The binder covered a surface made mostly of loops on a histidine triad (HIT) family protein from Agitococcus. This surface joined a patch near the target's N-terminus, a loop bearing an isoleucine and an arginine, and a proline-containing stretch near the C-terminus.

Target sequence: MPTIFEKIIAGQAPCHKIAETNLALAFLDIRPLSKGHTLVIPKRHSLDLLAIEQHDLFAVMDLAQQVAKRQMTVLAADGITVWQHNRKAGGQDVFHFHTHVIPRWNGKKLNRPAPLATQQELAALAQLLQF

Starting binder, a 77-residue minibinder: SSDDDEEDIRAILRSMRKARREIRFYRRQIANLKRRKGGNMTKADRKRLKQLKFMVVIYSQALNDLIDELIAILERM

Computed backbone of the complex, before any changes:
């Protein structure tokens, strides 16, 4: 059964896109742990780190690096947290490989529980962060 | 602490209300599109309808996740 990420890749579900390459897609999380919290996914479905092919893994991590650099510049972040979860026991909640790129600021904790962002907030952030 | 749990509950409830508003908005857009077009939907109309349905799916999943988070807090109190 396709996940929501397959539907986003197919153009069947909208997202707030930051960037897209031949093999990978970056878009904003609707429940951000911090301003600009971004997901980076391979366009080909892979379950997790154990399943992803090396070419797709490199493409995802390359785009994640570019997203992180963009966040540092555009949002004046002080640092970046990168997370990737595998299987339910590892905290995975969508069964399509995805890397979280989370900008951080000194002295500021992550937003927990993660709030639901408005479409207006996400659209404005995507306009600033897209490349 | 119990004060932290109460703050977390309030934050979850605010996000649940946001999710419900988004679901209602997109359901209304679906109904309006079907009413205006009936059986005369173009290819672009069918693409738009599918996108609107997925917005409902996205926010429904977010609502379900928020409910699970709320239940988890309540169970440990």

At the start, the binder's first helix lay along target Pro113 and Leu116, while its second ran from target Gln12 and Pro14 past Ile4 to Arg31. All structures were modeled, and every statement about binding is a prediction drawn from those models, not a measurement. Each trial introduced mutations into the best binder so far, called the reference, and was compared with it.

## Trial 1: positions 59 and 66

Tyr59Phe and Leu66Tyr, both in the second helix, left predicted affinity about the same, and neither was kept. Phe59 still touched target Leu116 and Gln119 but, lacking a hydroxyl, lost the hydrogen bond to Gln119. Tyr66 added hydrogen bonds to target Arg31 and the backbone of Ala114 and Leu116. Loss and gain may have offset each other.

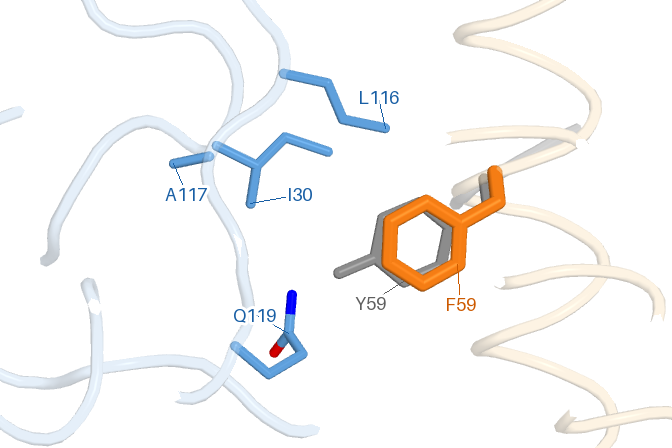
Tyr59Phe is shown near target Ile30, Leu116 and Gln119, with the old side chain gray, the new one orange and target residues blue. Throughout, dashed lines are the polar contacts of just the one model drawn; the text counts only contacts that most of the models share.

## Trial 2: positions 22 and 69

With Glu22Asp and Glu69Asp, predicted affinity fell sharply, and the reference stood. Glu22 had only grazed target Gln119, whereas Glu69 had formed a salt bridge with target Arg31. Aspartate keeps the charge but has less reach, which may have compromised that bridge, although the complex could not be modeled reliably enough to tell.

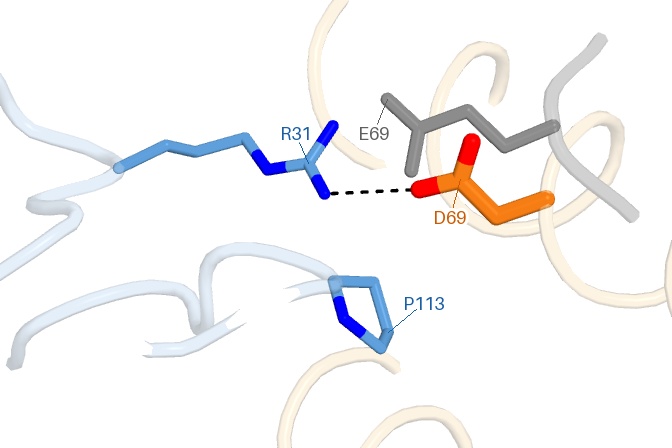
Glu69Asp is shown with target Arg31 and Pro113.

## Trial 3: positions 12 and 18

Ile12Leu and Lys18Ile, in the first helix, increased predicted affinity and were carried forward. Leu12 rested against target Pro113, as isoleucine had. Ile18 gave up lysine's hydrogen bond to the target's Leu116 backbone but touched both Leu116 and Thr118. Broader nonpolar contact may have outweighed that bond, though the mutations were not tested separately.

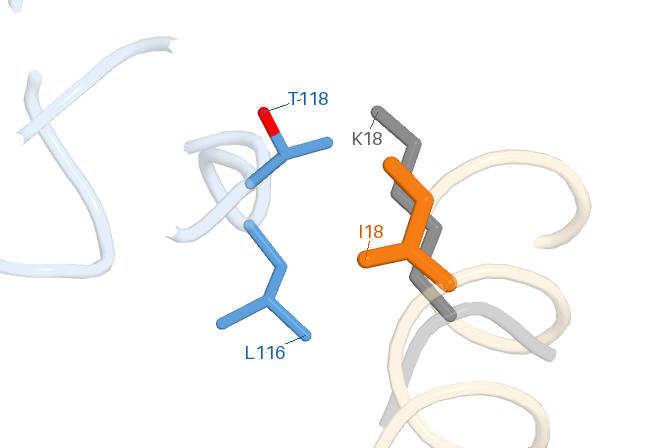
Lys18Ile is shown with target Leu116 and Thr118.

## Trial 4: positions 15, 22 and 55

Ser15Leu, Glu22Gln and Met55Ala were predicted to destabilize the complex severely and were discarded. No dependable binding arrangement emerged. In the reference, Ser15 hydrogen-bonded to the backbone of target Leu116, and Met55 lay against target Pro14. Leucine is bulkier than serine and its side chain cannot make that bond, one possible cause of the decline.

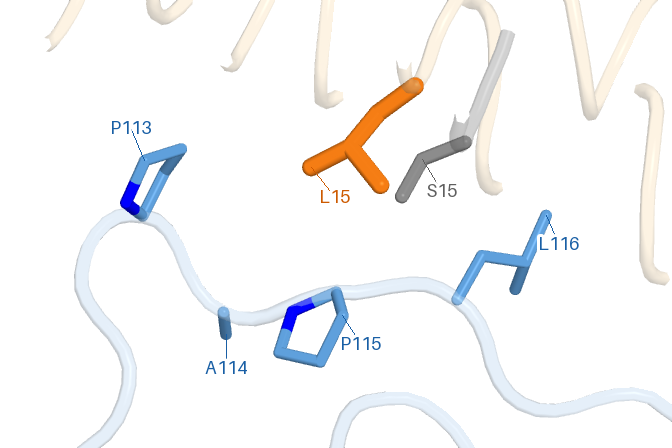
Ser15Leu is shown beside the target loop from Pro113 to Leu116.

## Trial 5: positions 8 and 22

Predicted affinity was essentially unchanged by Asp8Phe and Glu22His, so the reference was retained. Phe8 reached target Arg112 as well as Pro113. His22 replaced a marginal contact with packing against target Thr118 and Gln119 and a hydrogen bond to the latter's backbone. These added contacts along the first helix brought no evident benefit.

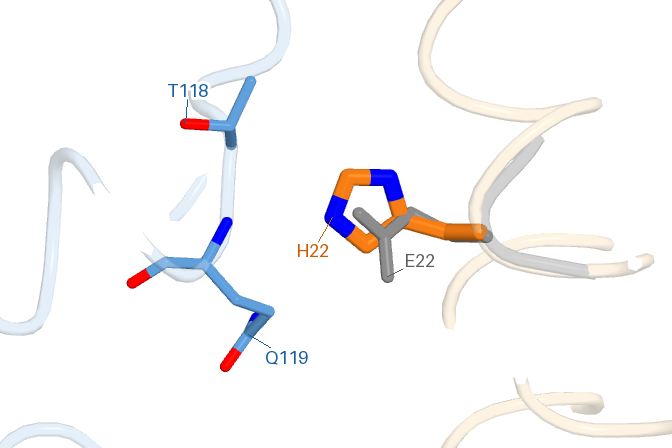
Glu22His is shown with target Thr118 and Gln119.

## Trial 6: positions 50 and 54

After Lys50Val and Phe54Asn in the second helix, predicted affinity rose, giving a new reference. Val50 preserved contact with target Gln12, which binder Gln51 now also touched. Phe54 had leaned on target Ile4, Lys7 and Ala13, whereas Asn54 stayed against Ala13 and hydrogen-bonded to Lys7 and the Gln12 backbone. An amide both donates and accepts hydrogen bonds, so it plausibly suited these polar groups better than an aromatic ring, although Val50 may also have contributed.

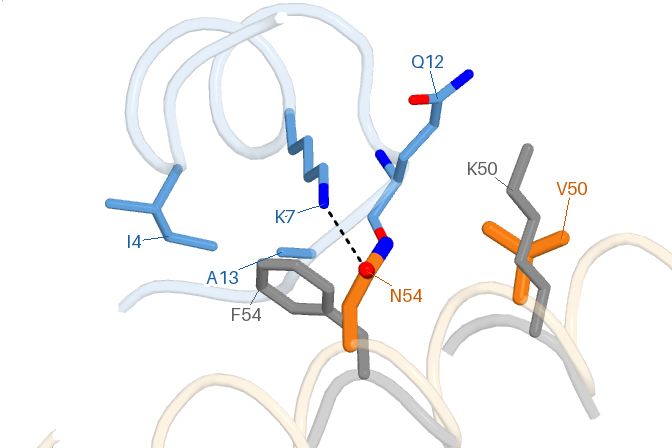
Phe54Asn and Lys50Val are shown with target Ile4, Lys7, Gln12 and Ala13.

## Trial 7: positions 15 and 54

Ser15Tyr with Asn54Leu decreased predicted affinity and was not adopted. Tyr15 lay along target Pro113, Ala114 and Pro115 without serine's bond to the Leu116 backbone. Leu54 touched target Gln12 and Ala13 but lacked asparagine's hydrogen bonds. Binder Val50 and Gln51 also lost contact with target Gln12, and Gln51 its bond to the target's Gly11 backbone. Packing apparently could not replace these polar interactions.

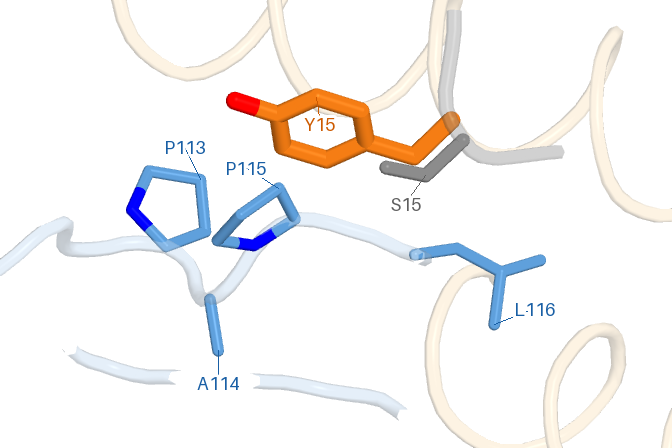
Ser15Tyr is shown with target Pro113, Ala114, Pro115 and Leu116.

## Trial 8: positions 11, 26 and 58

Ala11Ile, Tyr26Gln and Ile58Leu were predicted to stabilize the complex, and all entered the reference. Where alanine had scarcely reached target Pro113, Ile11 settled against both Pro113 and Pro115. Leu58 kept its contact with target Ile4 and added Ile30. Binder Tyr59 also gained target Ile30, giving up packing against Gln119 while keeping its hydrogen bond. Position 26 went from brushing target Gln119 to having no consistent partner. Fuller coverage of nonpolar surface was a likely explanation, but no single mutation could be credited.

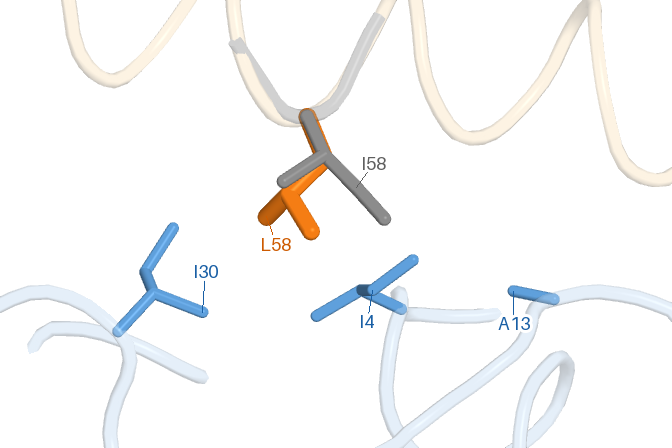
Ile58Leu is shown with target Ile4, Ala13 and Ile30.

## Trial 9: positions 19 and 51

Ala19Phe and Gln51Trp produced a large fall in predicted affinity and were dropped. The binder could not be placed with confidence. Ala19 had sat just within reach of target Leu116, while Gln51 had touched target Gln12 and bonded to the Gly11 backbone. The large rings may have crowded the interface, or the loss of glutamine's bond may have mattered.

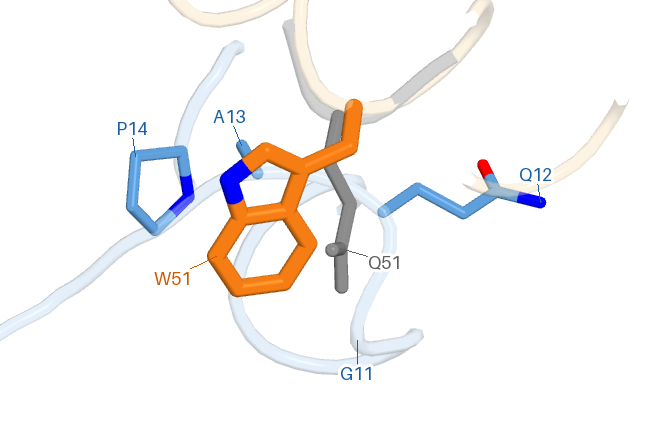
Gln51Trp is shown beside the target loop from Gly11 to Pro14.

## Trial 10: positions 14 and 55

With Arg14Met and Met55Tyr, predicted affinity decreased, leaving the reference in place. Arg14 had lightly brushed target Leu116 and Glu121, and Met14 made no lasting contact. Tyr55 remained against target Pro14 and gained packing and a hydrogen bond with Gln119. The contacts did not readily explain the decrease, though removing a positive charge near target Glu121 might have contributed.

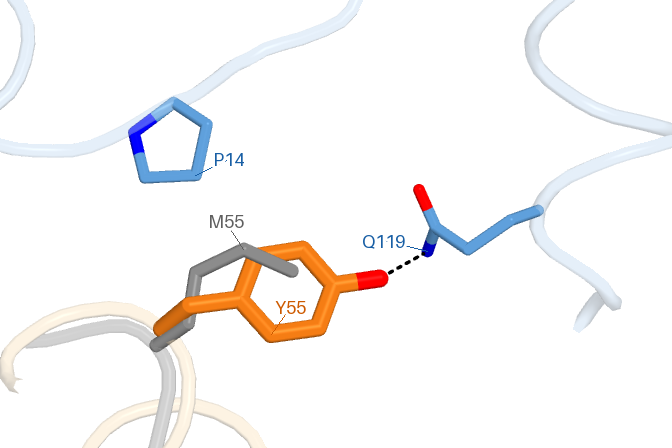
Met55Tyr is shown with target Pro14 and Gln119.

## Trial 11: positions 15, 54 and 59

Ser15Val, Asn54Thr and Tyr59Trp were predicted to destabilize the complex greatly and were rejected. Each replaced a side chain that had hydrogen-bonded to the target: Ser15 to Leu116, Asn54 to Lys7 and Gln12, and Tyr59 to Gln119. Valine lacks a hydroxyl, threonine has less reach than asparagine, and tryptophan is larger than tyrosine. The bonds may therefore have been disrupted, but no trustworthy structure was obtained.

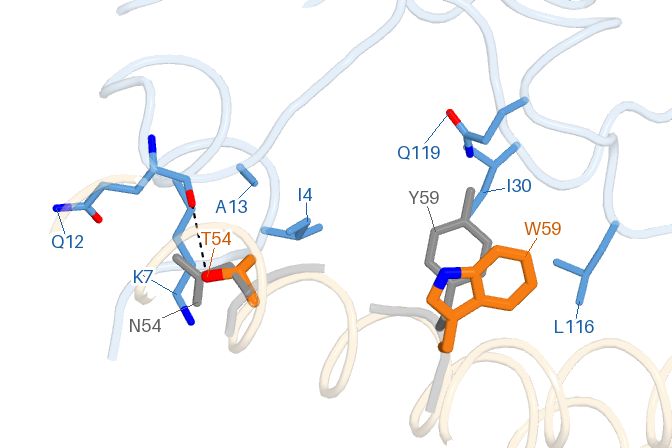
Asn54Thr and Tyr59Trp are shown with target residues including Lys7, Gln12, Leu116 and Gln119.

## Trial 12: positions 18 and 54

When Ile18Lys was combined with Asn54Val, predicted affinity fell, and neither was retained. The restored lysine regained its bond to the backbone of target Leu116 and still touched Thr118. Val54, however, met only target Ala13, and contacts from binder Gln51 to target Gln12 and binder Tyr59 to target Ile30 disappeared. As in trial 7, losing asparagine's hydrogen bonds was a plausible cause, though not an isolated one.

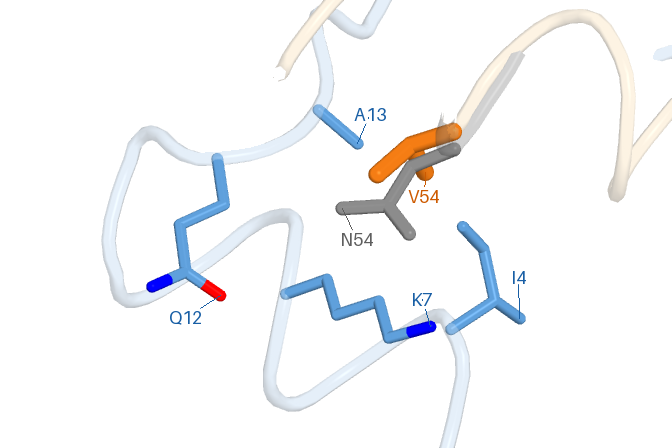
Asn54Val is shown with target Ile4, Lys7, Gln12 and Ala13.

## Trial 13: positions 12, 14 and 69

Leu12Arg, Arg14Met and Glu69Asp decreased predicted affinity steeply and were set aside. The modeled complex was too uncertain to interpret. Leu12Arg put a charge where leucine had covered target Pro113, and Glu69Asp shortened the partner of target Arg31. Either could have been costly, and Arg14Met had also appeared in an unfavorable pair.

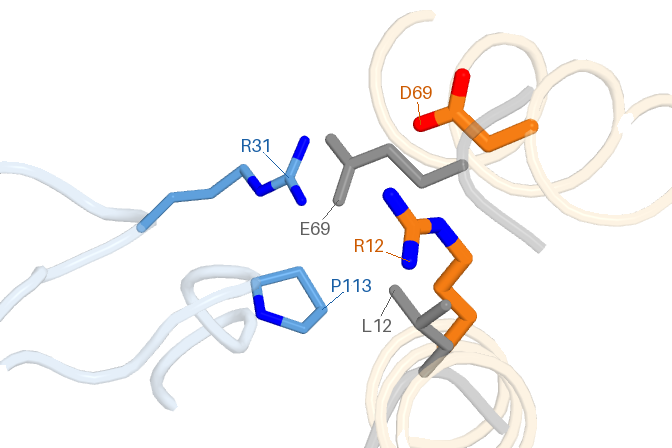
Leu12Arg and Glu69Asp are shown with target Arg31 and Pro113.

## Trial 14: positions 55 and 65

Predicted affinity held roughly steady with Met55Ala and Asp65Glu, which were not carried forward. Ala55 still touched target Pro14, and the longer Glu65 turned a glancing contact with target Arg31 into a salt bridge. Either both changes mattered little or they canceled out. This suggested that Met55Ala alone was unlikely to explain trial 4.

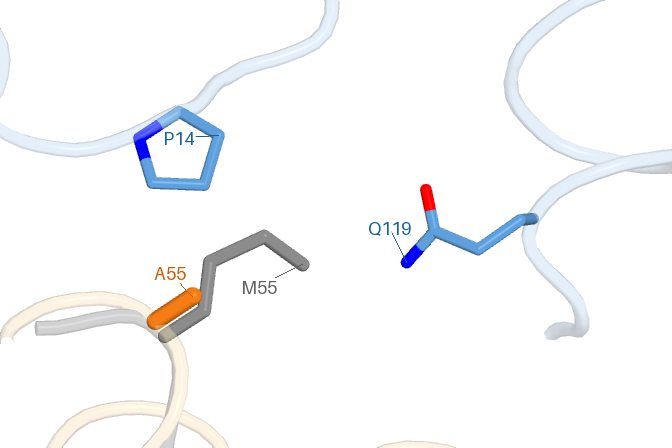
Met55Ala is shown with target Pro14 and Gln119.

## Trial 15: positions 11, 51 and 58

Ile11Met, Gln51Asp and Leu58Val were predicted to destabilize the complex, so the reference remained. Met11 kept target Pro115 but lost Pro113, and the smaller Val58 kept target Ile4 but lost Ile30. Asp51 touched target Pro14 in place of glutamine's interactions with Gly11 and Gln12. Any of these losses could have contributed.

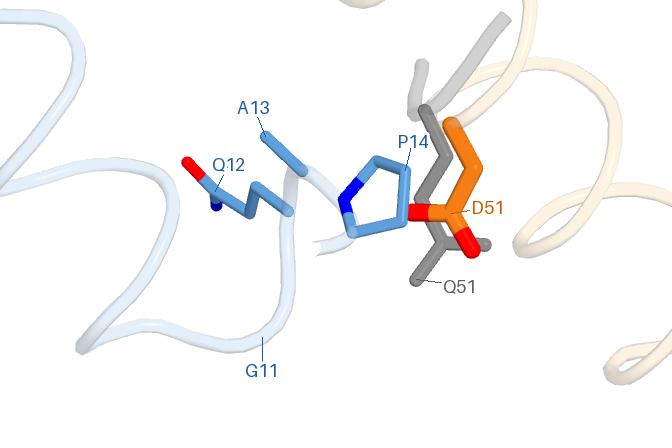
Gln51Asp is shown with target Gly11, Gln12, Ala13 and Pro14.

## Trial 16: positions 11 and 69

Ile11Thr and Glu69Arg brought a fall in predicted affinity and were not kept. Thr11 maintained contact with target Pro113 and Pro115, whereas Arg69 replaced the salt bridge with a positive charge beside target Arg31. Repulsion was the likeliest explanation, though the more polar threonine may also have suited the proline rings less well.

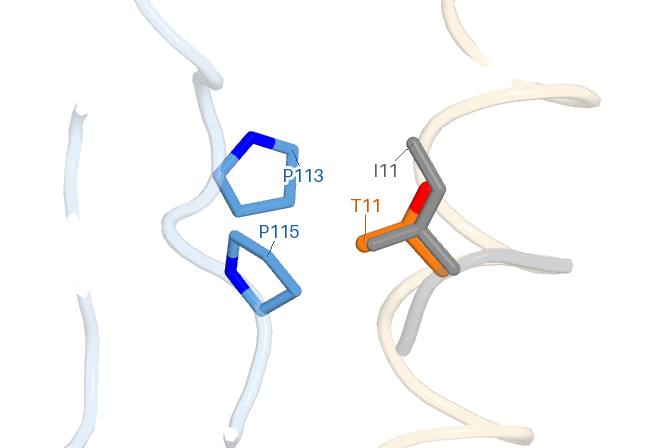
Ile11Thr is shown with target Pro113 and Pro115.

## Trial 17: positions 11, 18 and 69

With Ile11Ala, Ile18Thr and Glu69Gly, predicted affinity fell far below that of the reference, which was retained. Thr18 still met target Leu116 and Thr118, but Ala11 no longer held target Pro113 and Pro115, and Gly69 had no side chain to pair with target Arg31. These losses probably compounded each other, and glycine may also have loosened the second helix.

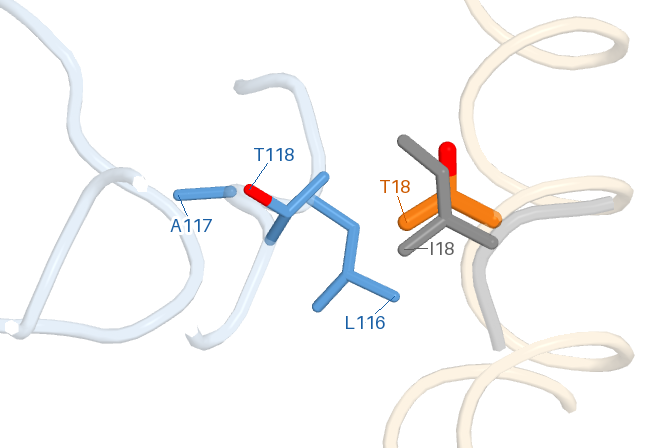
Ile18Thr is shown with target Leu116, Ala117 and Thr118.

## The resulting design

The best design came from trial 8 and carried Ala11Ile, Ile12Leu, Lys18Ile, Tyr26Gln, Lys50Val, Phe54Asn and Ile58Leu. Its predicted affinity was far above that of the starting binder, and its interface was modeled with confidence.

Final sequence: SSDDDEEDIRILLRSMRIARREIRFQRRQIANLKRRKGGNMTKADRKRLVQLKNMVVLYSQALNDLIDELIAILERM

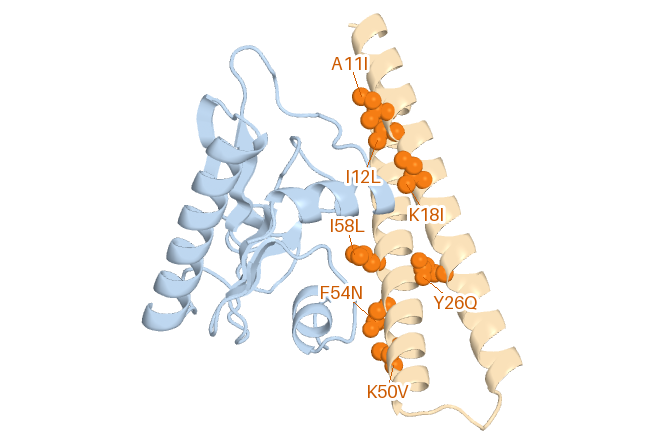
The final complex is shown with the target pale blue, the binder pale orange and side chains that differ from the start as orange spheres.

On the binder's first helix, the predictions favored aliphatic side chains: Ile11 and Leu12 over target Pro113, with Ile11 also reaching Pro115, and Ile18 against target Leu116 and Thr118. Between them, the small Ser15 hydrogen-bonded to the target backbone. On the second helix, they favored amides at positions 51 and 54 for target Lys7 and the Gly11 and Gln12 backbone, Leu58 across target Ile4 and Ile30, and glutamate at 69 opposite target Arg31. Binder Tyr59 spanned target Ile30, Leu116 and Gln119.

Because mutations were always combined, the evidence on individual positions was indirect. The predictions disfavored designs that replaced Ser15 with larger residues, removed either amide, shortened Leu58, put a charge at 12 or a large ring at 19, or shortened, removed or reversed the charged side chain at 69. Extra contacts from positions 8, 22, 65 and 66 came with no net predicted gain. Overall, the models preferred a binder that covered the target's prolines and aliphatic residues while preserving the neighboring hydrogen bonds and the salt bridge to target Arg31.